# Substitutions in a minibinder against an Fe2OG dioxygenase domain-containing protein

The target was a bacterial Fe2OG dioxygenase domain-containing protein.

Target sequence: MKEIVHYSDNTIVIKKLLEDIVCDSLIRESEAVGFDDAPITTSSGPVMRQDIRNNTRVIIDRADMADQMWRLCRDYMFDEFKGRIAIGLNERFRFYRYDKGEQFDWHHDGYYERDNGERSQFTLMFYLNDDYIGGTTDFGEFSITPEKGDALLFWHHQIHRGSPVISGTKYVIRTDVMYSNRT

Starting minibinder: MKKFEFSEERLKKFKKKFKKFRKLVQKLEKLLAKNPDDPPSEEEVRMLEEIQKSYQQMTKAFQEELKKDQ

A model of the two together, with the target as the first chain:
Amino acid sequence: MKEIVHYSDNTIVIKKLLEDIVCDSLIRESEAVGFDDAPITTSSGPVMRQDIRNNTRVIIDRADMADQMWRLCRDYMFDEFKGRIAIGLNERFRFYRYDKGEQFDWHHDGYYERDNGERSQFTLMFYLNDDYIGGTTDFGEFSITPEKGDALLFWHHQIHRGSPVISGTKYVIRTDVMYSNRT
Amino acid sequence: MKKFEFSEERLKKFKKKFKKFRKLVQKLEKLLAKNPDDPPSEEEVRMLEEIQKSYQQMTKAFQEELKKDQ
């Protein structure tokens, strides 16, 4: 059982969930695909603005990785939440890179819903390195300074930010904890 | 990391601004929790914008006070 740090009722850090070599491999894979700006210009959907968010992203769909990471993390999940039961991870992994001066301002996360009604409720972040300065993950009442291999679990609706990176490059992955449909 | 010292009066002022920011965050989180399956309402979108502005104004005011101590 990995060490758990409780920050609030719906926010925990699972220390050293990922091995260093796994973290390094994931960084290399993401750089091989290539990070890009992800400006979204729509009148009705999520809008990403450079003054609010200027980190970069790559999306990699990996069902095998979702299964592997689920086996590592499933015992730490909020098993039943808001009438739904935790069943796995979103296979759509969002890799983020923050270079010096880059941030993601205060926001809450959206959920992912499958055609069959399965819906995410929690964000699961994997921190792939810690050889940078700044780049904390801030909530209204507390700040988290992650270490390489740590995982952060929090309810999508919690307001948070990625603070500016002062030096170095920060690499993190976001996925979601998927929950059963309501029946 | 550069150490910064405030007078007690300045520190009290910044603590008030930060407390207001935290209350805005708590209020929005409570509203989002009431209807977790619904998209954010127009009010909730506006509240997030207010949170962003409140934090930006607080950090700008803090930086301006740093310049006065030169």

All structures and binding effects were predicted by computation, and none was measured.

## 1. A to M at position 33

Changing A to M at position 33, in the binder's first helix, was a predicted regression from the starting design, which remained the template (the best design so far). A33 rested against target W155, and methionine did too, while binder Q56 gained a hydrogen bond to target D105. The longer side chain found no new partner, but the contacts did not explain the decline.

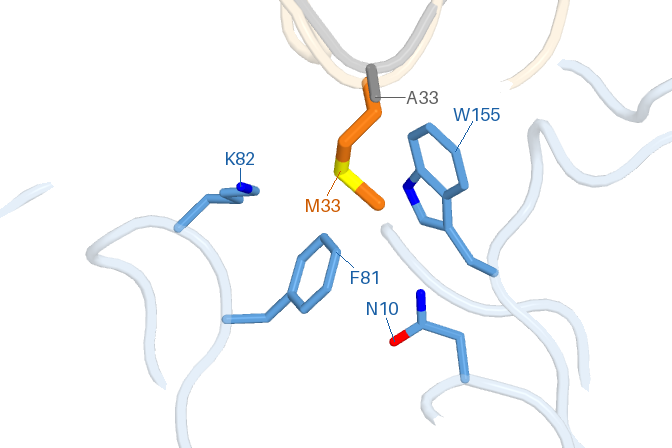
A to M at position 33, with the old side chain in gray, the new one in orange, and target N10, F81, K82 and W155 in blue. In every panel, a dashed line is a polar contact in that particular model; the text follows the consensus of the predictions, so the two can differ.

## 2. Y to R at position 55

In silico, Y to R at position 55, in the second helix, sharply lowered affinity. Y55 lay against target W106 and R161 and hydrogen-bonded to R161, whereas the variant could not be placed reliably. Arginine removed an aromatic ring and may also have been repelled by the positive charge of target R161.

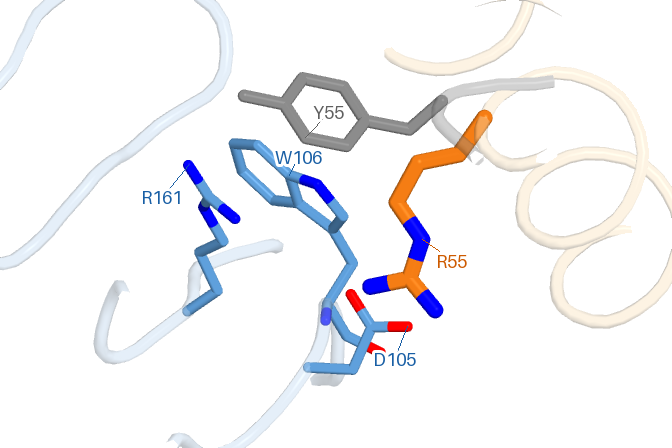
Y to R at position 55, with the variant overlaid on the earlier design's pose, beside target D105, W106 and R161.

## 3. E to D at position 29

For E to D at position 29, in the first helix, the prediction was greatly reduced binding. E29 contacted target Q158 and I159 and hydrogen-bonded to the I159 backbone. No dependable complex emerged with aspartate. Because it keeps the charge but is one carbon shorter, reach probably mattered here.

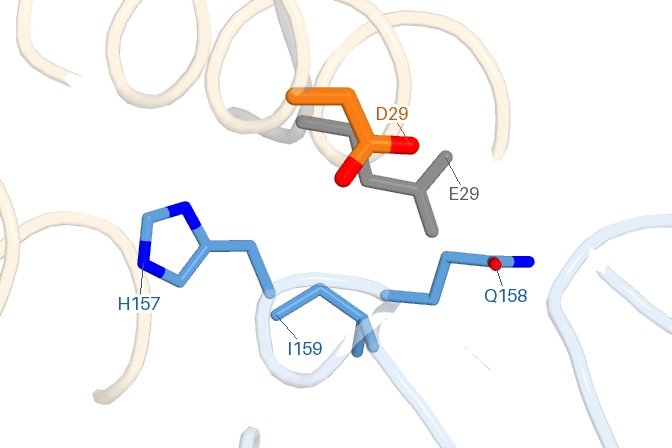
E to D at position 29, near target H157, Q158 and I159.

## 4. E to G at position 29

With E to G at position 29, the modelled interaction was severely weakened. The binding geometry was again uncertain. Glycine has no side chain to reach target Q158 and I159, and it tends to destabilize helices. Both trials at this position suggested a need for glutamate's length.

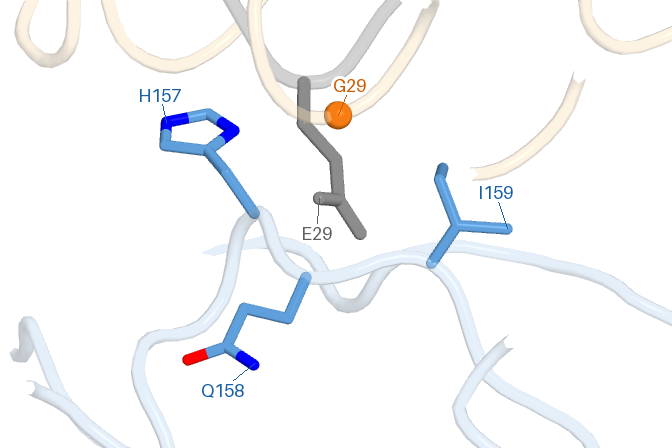
E to G at position 29, near target H157, Q158 and I159.

## 5. F to Q at position 18

In models of the complex, the variant with F to Q at position 18 bound less favorably than the template. F18, in the first helix, only grazed target G140, and glutamine made no lasting contact. So light a touch hardly explained the loss, although the ring may have helped support the binder's own fold.

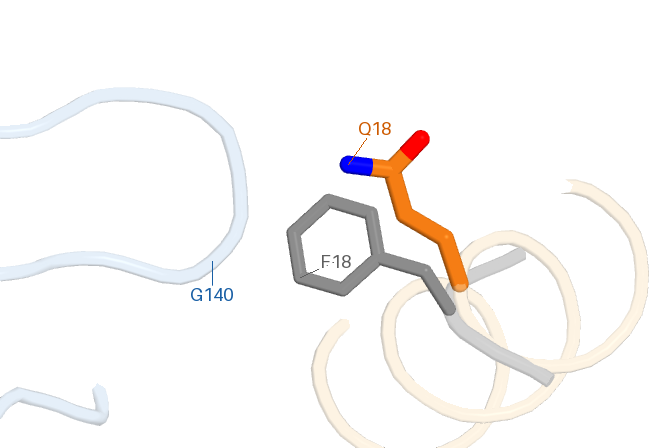
F to Q at position 18, beside target G140.

## 6. F to M at position 21

The variant with F to M at position 21 was predicted to bind far worse. F21 extended from the first helix to meet target W106, but methionine left the binder without a trustworthy placement. Hydrophobicity alone seemed insufficient, perhaps because a flexible chain cannot match the broad, rigid surface that a ring offers to tryptophan.

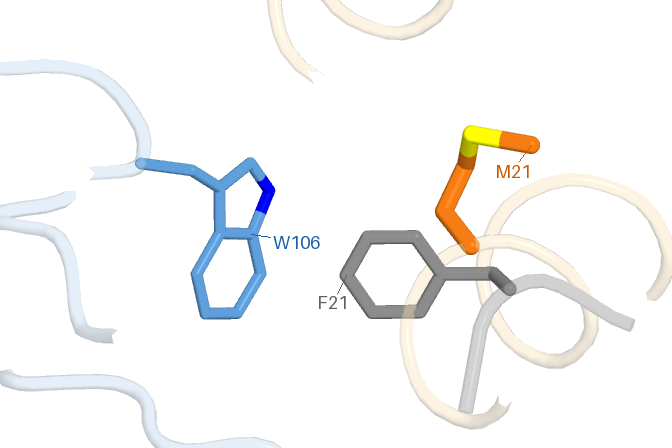
F to M at position 21, beside target W106.

## 7. L to D at position 32

Changing L to D at position 32 was a large computed step back from the template. L32, late in the first helix, nestled against target H108 and H157, and the variant had no reliable docked arrangement. Aspartate is short and costly to remove from water, so it probably could not cover those rings as leucine did.

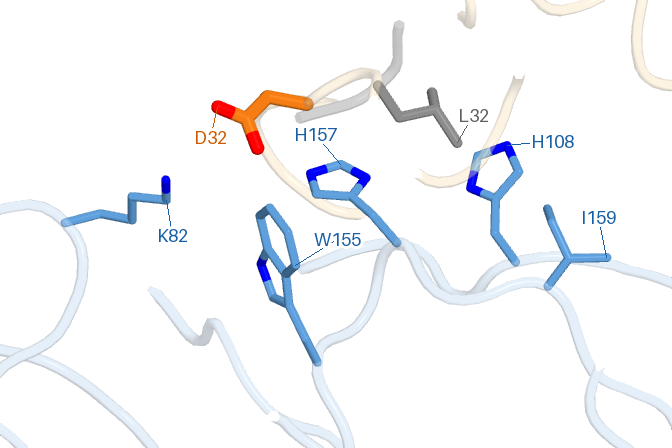
L to D at position 32, with the variant overlaid on the earlier design's pose, among target K82, H108, W155, H157 and I159.

## 8. Y to Q at position 55

In silico, Y to Q at position 55 cut affinity steeply. The model gave no convincing complex to compare with tyrosine's contacts at target W106 and R161. Glutamine can form hydrogen bonds, as can the arginine tried earlier, so the shared decline pointed to the ring and the way it positioned tyrosine's hydroxyl.

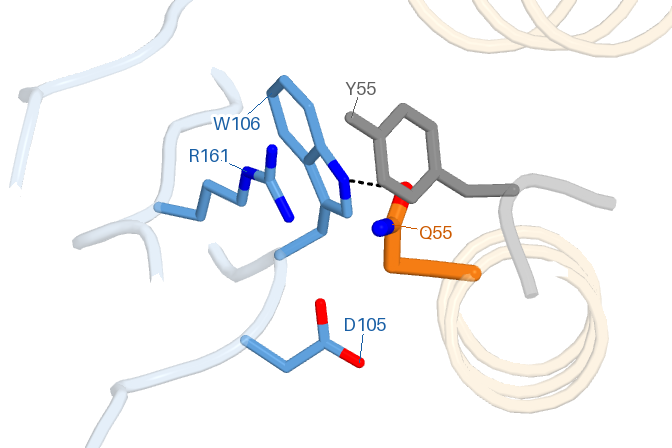
Y to Q at position 55, near target D105, W106 and R161.

## 9. V to L at position 25

For V to L at position 25, the prediction was much weaker binding. V25, in the first helix, sat against target I159, while the leucine variant's position on the target was unresolved. Leucine is also hydrophobic, but it is longer and branches farther out, so it may have overfilled a snug space.

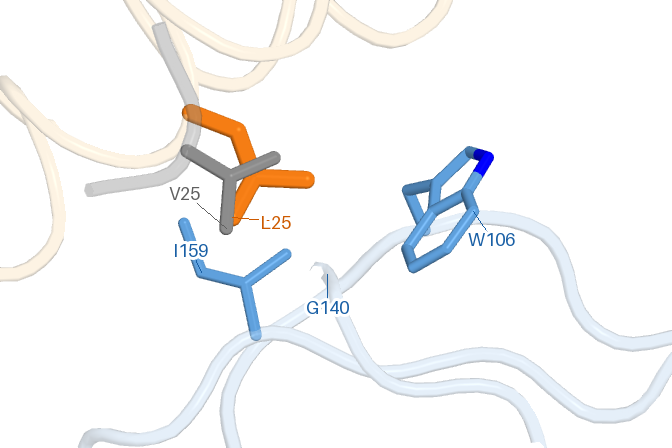
V to L at position 25, near target W106, G140 and I159.

## 10. L to K at position 32

With L to K at position 32, the computed interaction was greatly weakened. Lysine still touched target H108 and H157, but the neighboring binder loop lost contacts. P36 gave up its backbone hydrogen bond to target H157, and D37 lost its packing against target R119 and its salt bridge with target R182. As with aspartate, a charge seemed poorly suited to this site.

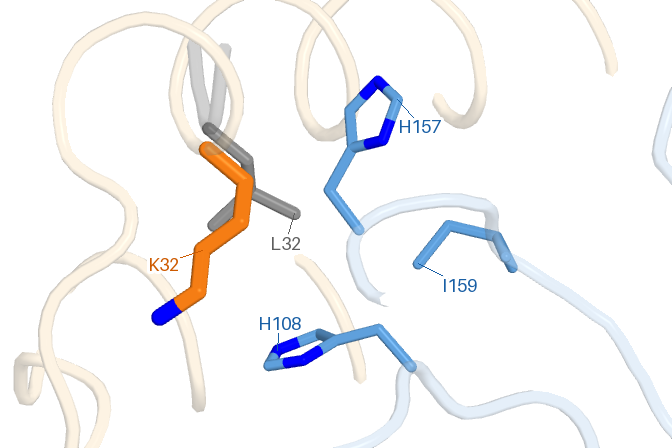
L to K at position 32, near target H108, H157 and I159.

## 11. I to A at position 51

In models of the complex, the variant with I to A at position 51 bound less favorably than the template. I51, in the second helix, leaned on target W106, which alanine no longer consistently reached. Binder Q56 gained a hydrogen bond to target D105, apparently too little to replace the hydrophobic contact. The template was still the starting design.

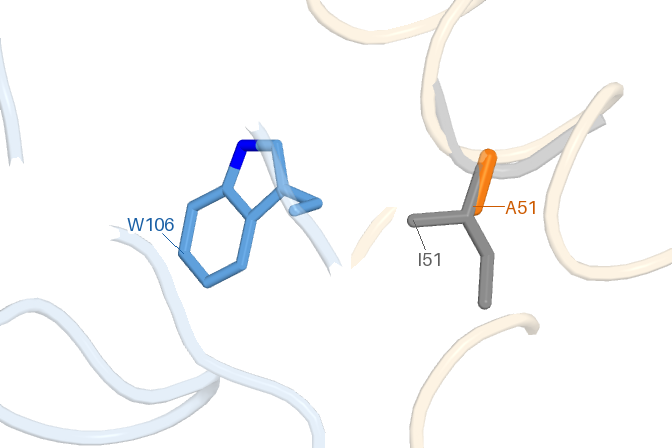
I to A at position 51, beside target W106.

## 12. P to D at position 36

The variant with P to D at position 36 was predicted to bind better. In the loop between the helices, P36 had hydrogen-bonded to target H157 through its backbone. Aspartate also bonded to H157 and added a salt bridge with target R182.

That charge pairing plausibly outweighed the losses at binder D37, which no longer packed against target R119 or made its backbone hydrogen bond to target Y111. The variant became the template.

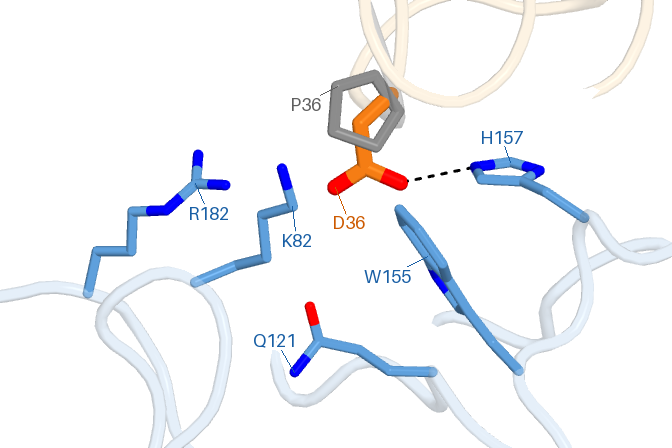
P to D at position 36, among target K82, Q121, W155, H157 and R182.

## 13. L to H at position 32

Changing L to H at position 32 was a major predicted regression from the new template. Leucine's fit against target H108 and H157 gave way to a complex too uncertain to interpret. Histidine is often neutral but remains polar, which suggested that the site needed a nonpolar surface.

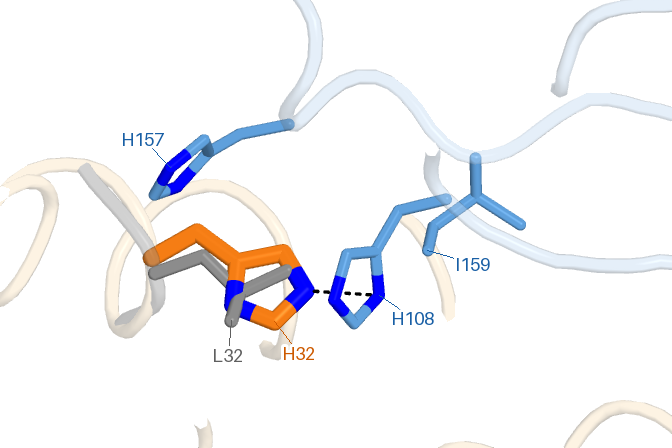
L to H at position 32, near target H108, H157 and I159.

## 14. F to R at position 21

In silico, F to R at position 21 lowered affinity drastically. Unlike the ring that had met target W106, arginine found no stable partner, and binder R22 lost contact with target G140. Binder D36 traded its salt bridge with target R182 for one with K82 and switched to its backbone to bond with target H157. Binder Q52 newly touched target I52. Together with the methionine result, these shifts suggested that F21 helped seat the whole binder.

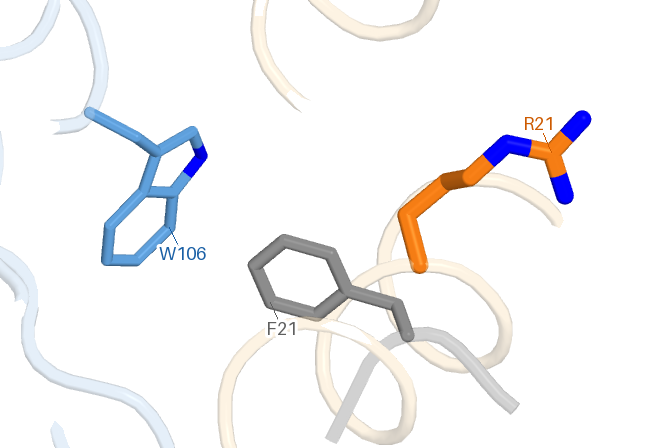
F to R at position 21, beside target W106.

## 15. D to T at position 37

For D to T at position 37, in the loop, the prediction was enhanced binding. D37 had formed salt bridges with target R119 and R182, whereas threonine merely brushed target Y111. However, binder D36 gained a salt bridge with target R119, and binder D38 settled against Y111.

The benefit may therefore have come through the neighbors, with the loop fitting better once its run of aspartates was broken. The substitution joined D36 in the template.

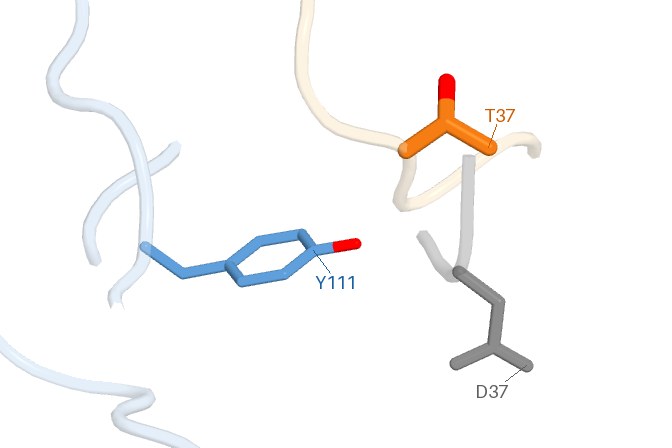
D to T at position 37, with the old binder overlaid on the new pose, beside target Y111.

## 16. Q to R at position 52

With Q to R at position 52, in the second helix, the modelled interaction was about as strong as before. Both side chains lay against target D105 and hydrogen-bonded to the backbone of target W106, which probably explained the tolerance. Arginine also reached target I52 without evident benefit, and the template kept Q52.

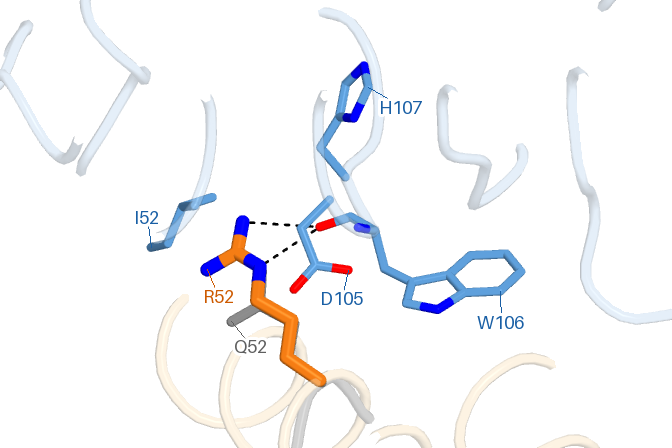
Q to R at binder position 52, near target I52, D105, W106 and H107.

## 17. L to F at position 32

In models of the complex, the variant with L to F at position 32 bound less favorably than the template. Phenylalanine kept the contacts with target H108 and H157 and added target I159. Its penalty was milder than those of aspartate, lysine and histidine, consistent with a nonpolar site better matched to leucine's size and shape.

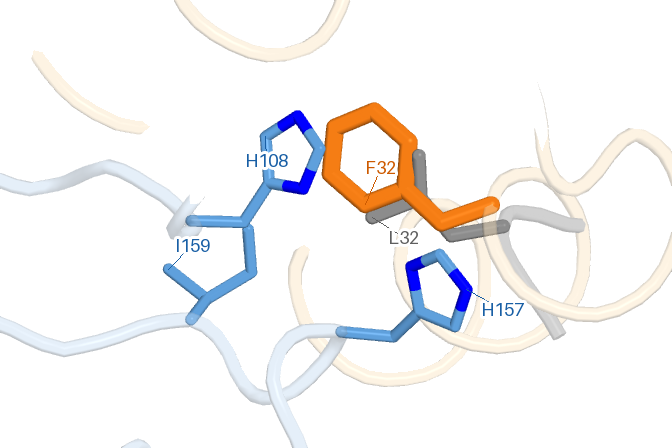
L to F at position 32, near target H108, H157 and I159.

## 18. D to N at position 38

The variant with D to N at position 38 was predicted to bind about equally well. In the loop, D38 rested on target G110 and Y111. Asparagine kept the Y111 contact and hydrogen-bonded to its backbone, while binder R22 stopped packing against target E141. Gains and losses may have cancelled, and the substitution was not carried forward.

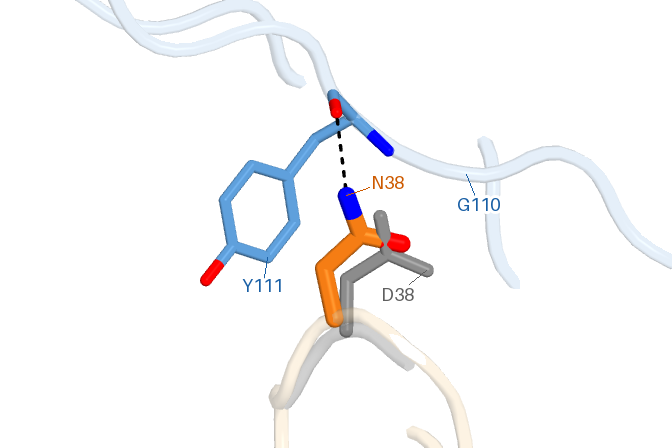
D to N at position 38, beside target G110 and Y111.

## The resulting design

The best design overall combined P to D at position 36 with D to T at position 37. It was predicted to bind better than the starting design, and its interface was modelled with confidence.

Final sequence: MKKFEFSEERLKKFKKKFKKFRKLVQKLEKLLAKNDTDPPSEEEVRMLEEIQKSYQQMTKAFQEELKKDQ

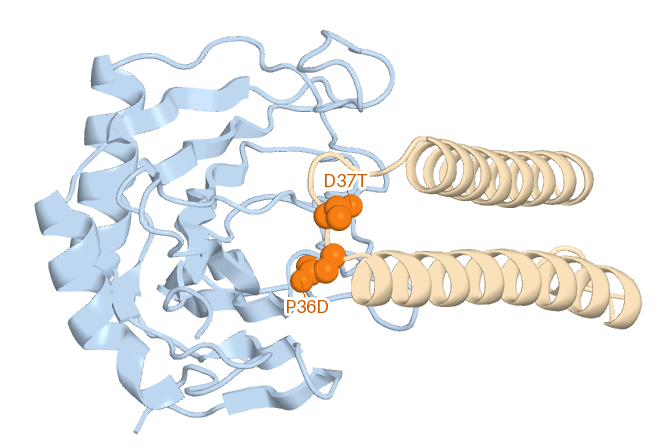
The whole final complex, with the target in pale blue, the binder in pale orange and the substituted side chains D36 and T37 as orange spheres.

## What the predictions favored

On the helices, the predictions favored closely fitted side chains. Target W106 called for aromatic rings at binder positions 21 and 55 and a substantial hydrophobic residue at 51, with Y55 also hydrogen-bonding to target R161. Target I159 was best served by compact V25 and full-length E29, target H108 and H157 by leucine at 32, and target W155 by small A33. Position 52 accepted glutamine or arginine, both of which reached the target backbone. Other binder contacts, including those of R22 and Q26 with target E141, went untested.

The predicted gains came from the loop, where aspartate at 36 paired with a target arginine and threonine then did better than aspartate at 37. Position 38 did not appear to need its charge.

The predictions argued against replacing F18, F21 or Y55 with the nonaromatic residues tried, shortening E29 or I51, enlarging V25 or A33, and putting a polar or bulkier side chain at 32. Even conservative substitutions on the helices could be costly, and an added contact did not guarantee better predicted binding.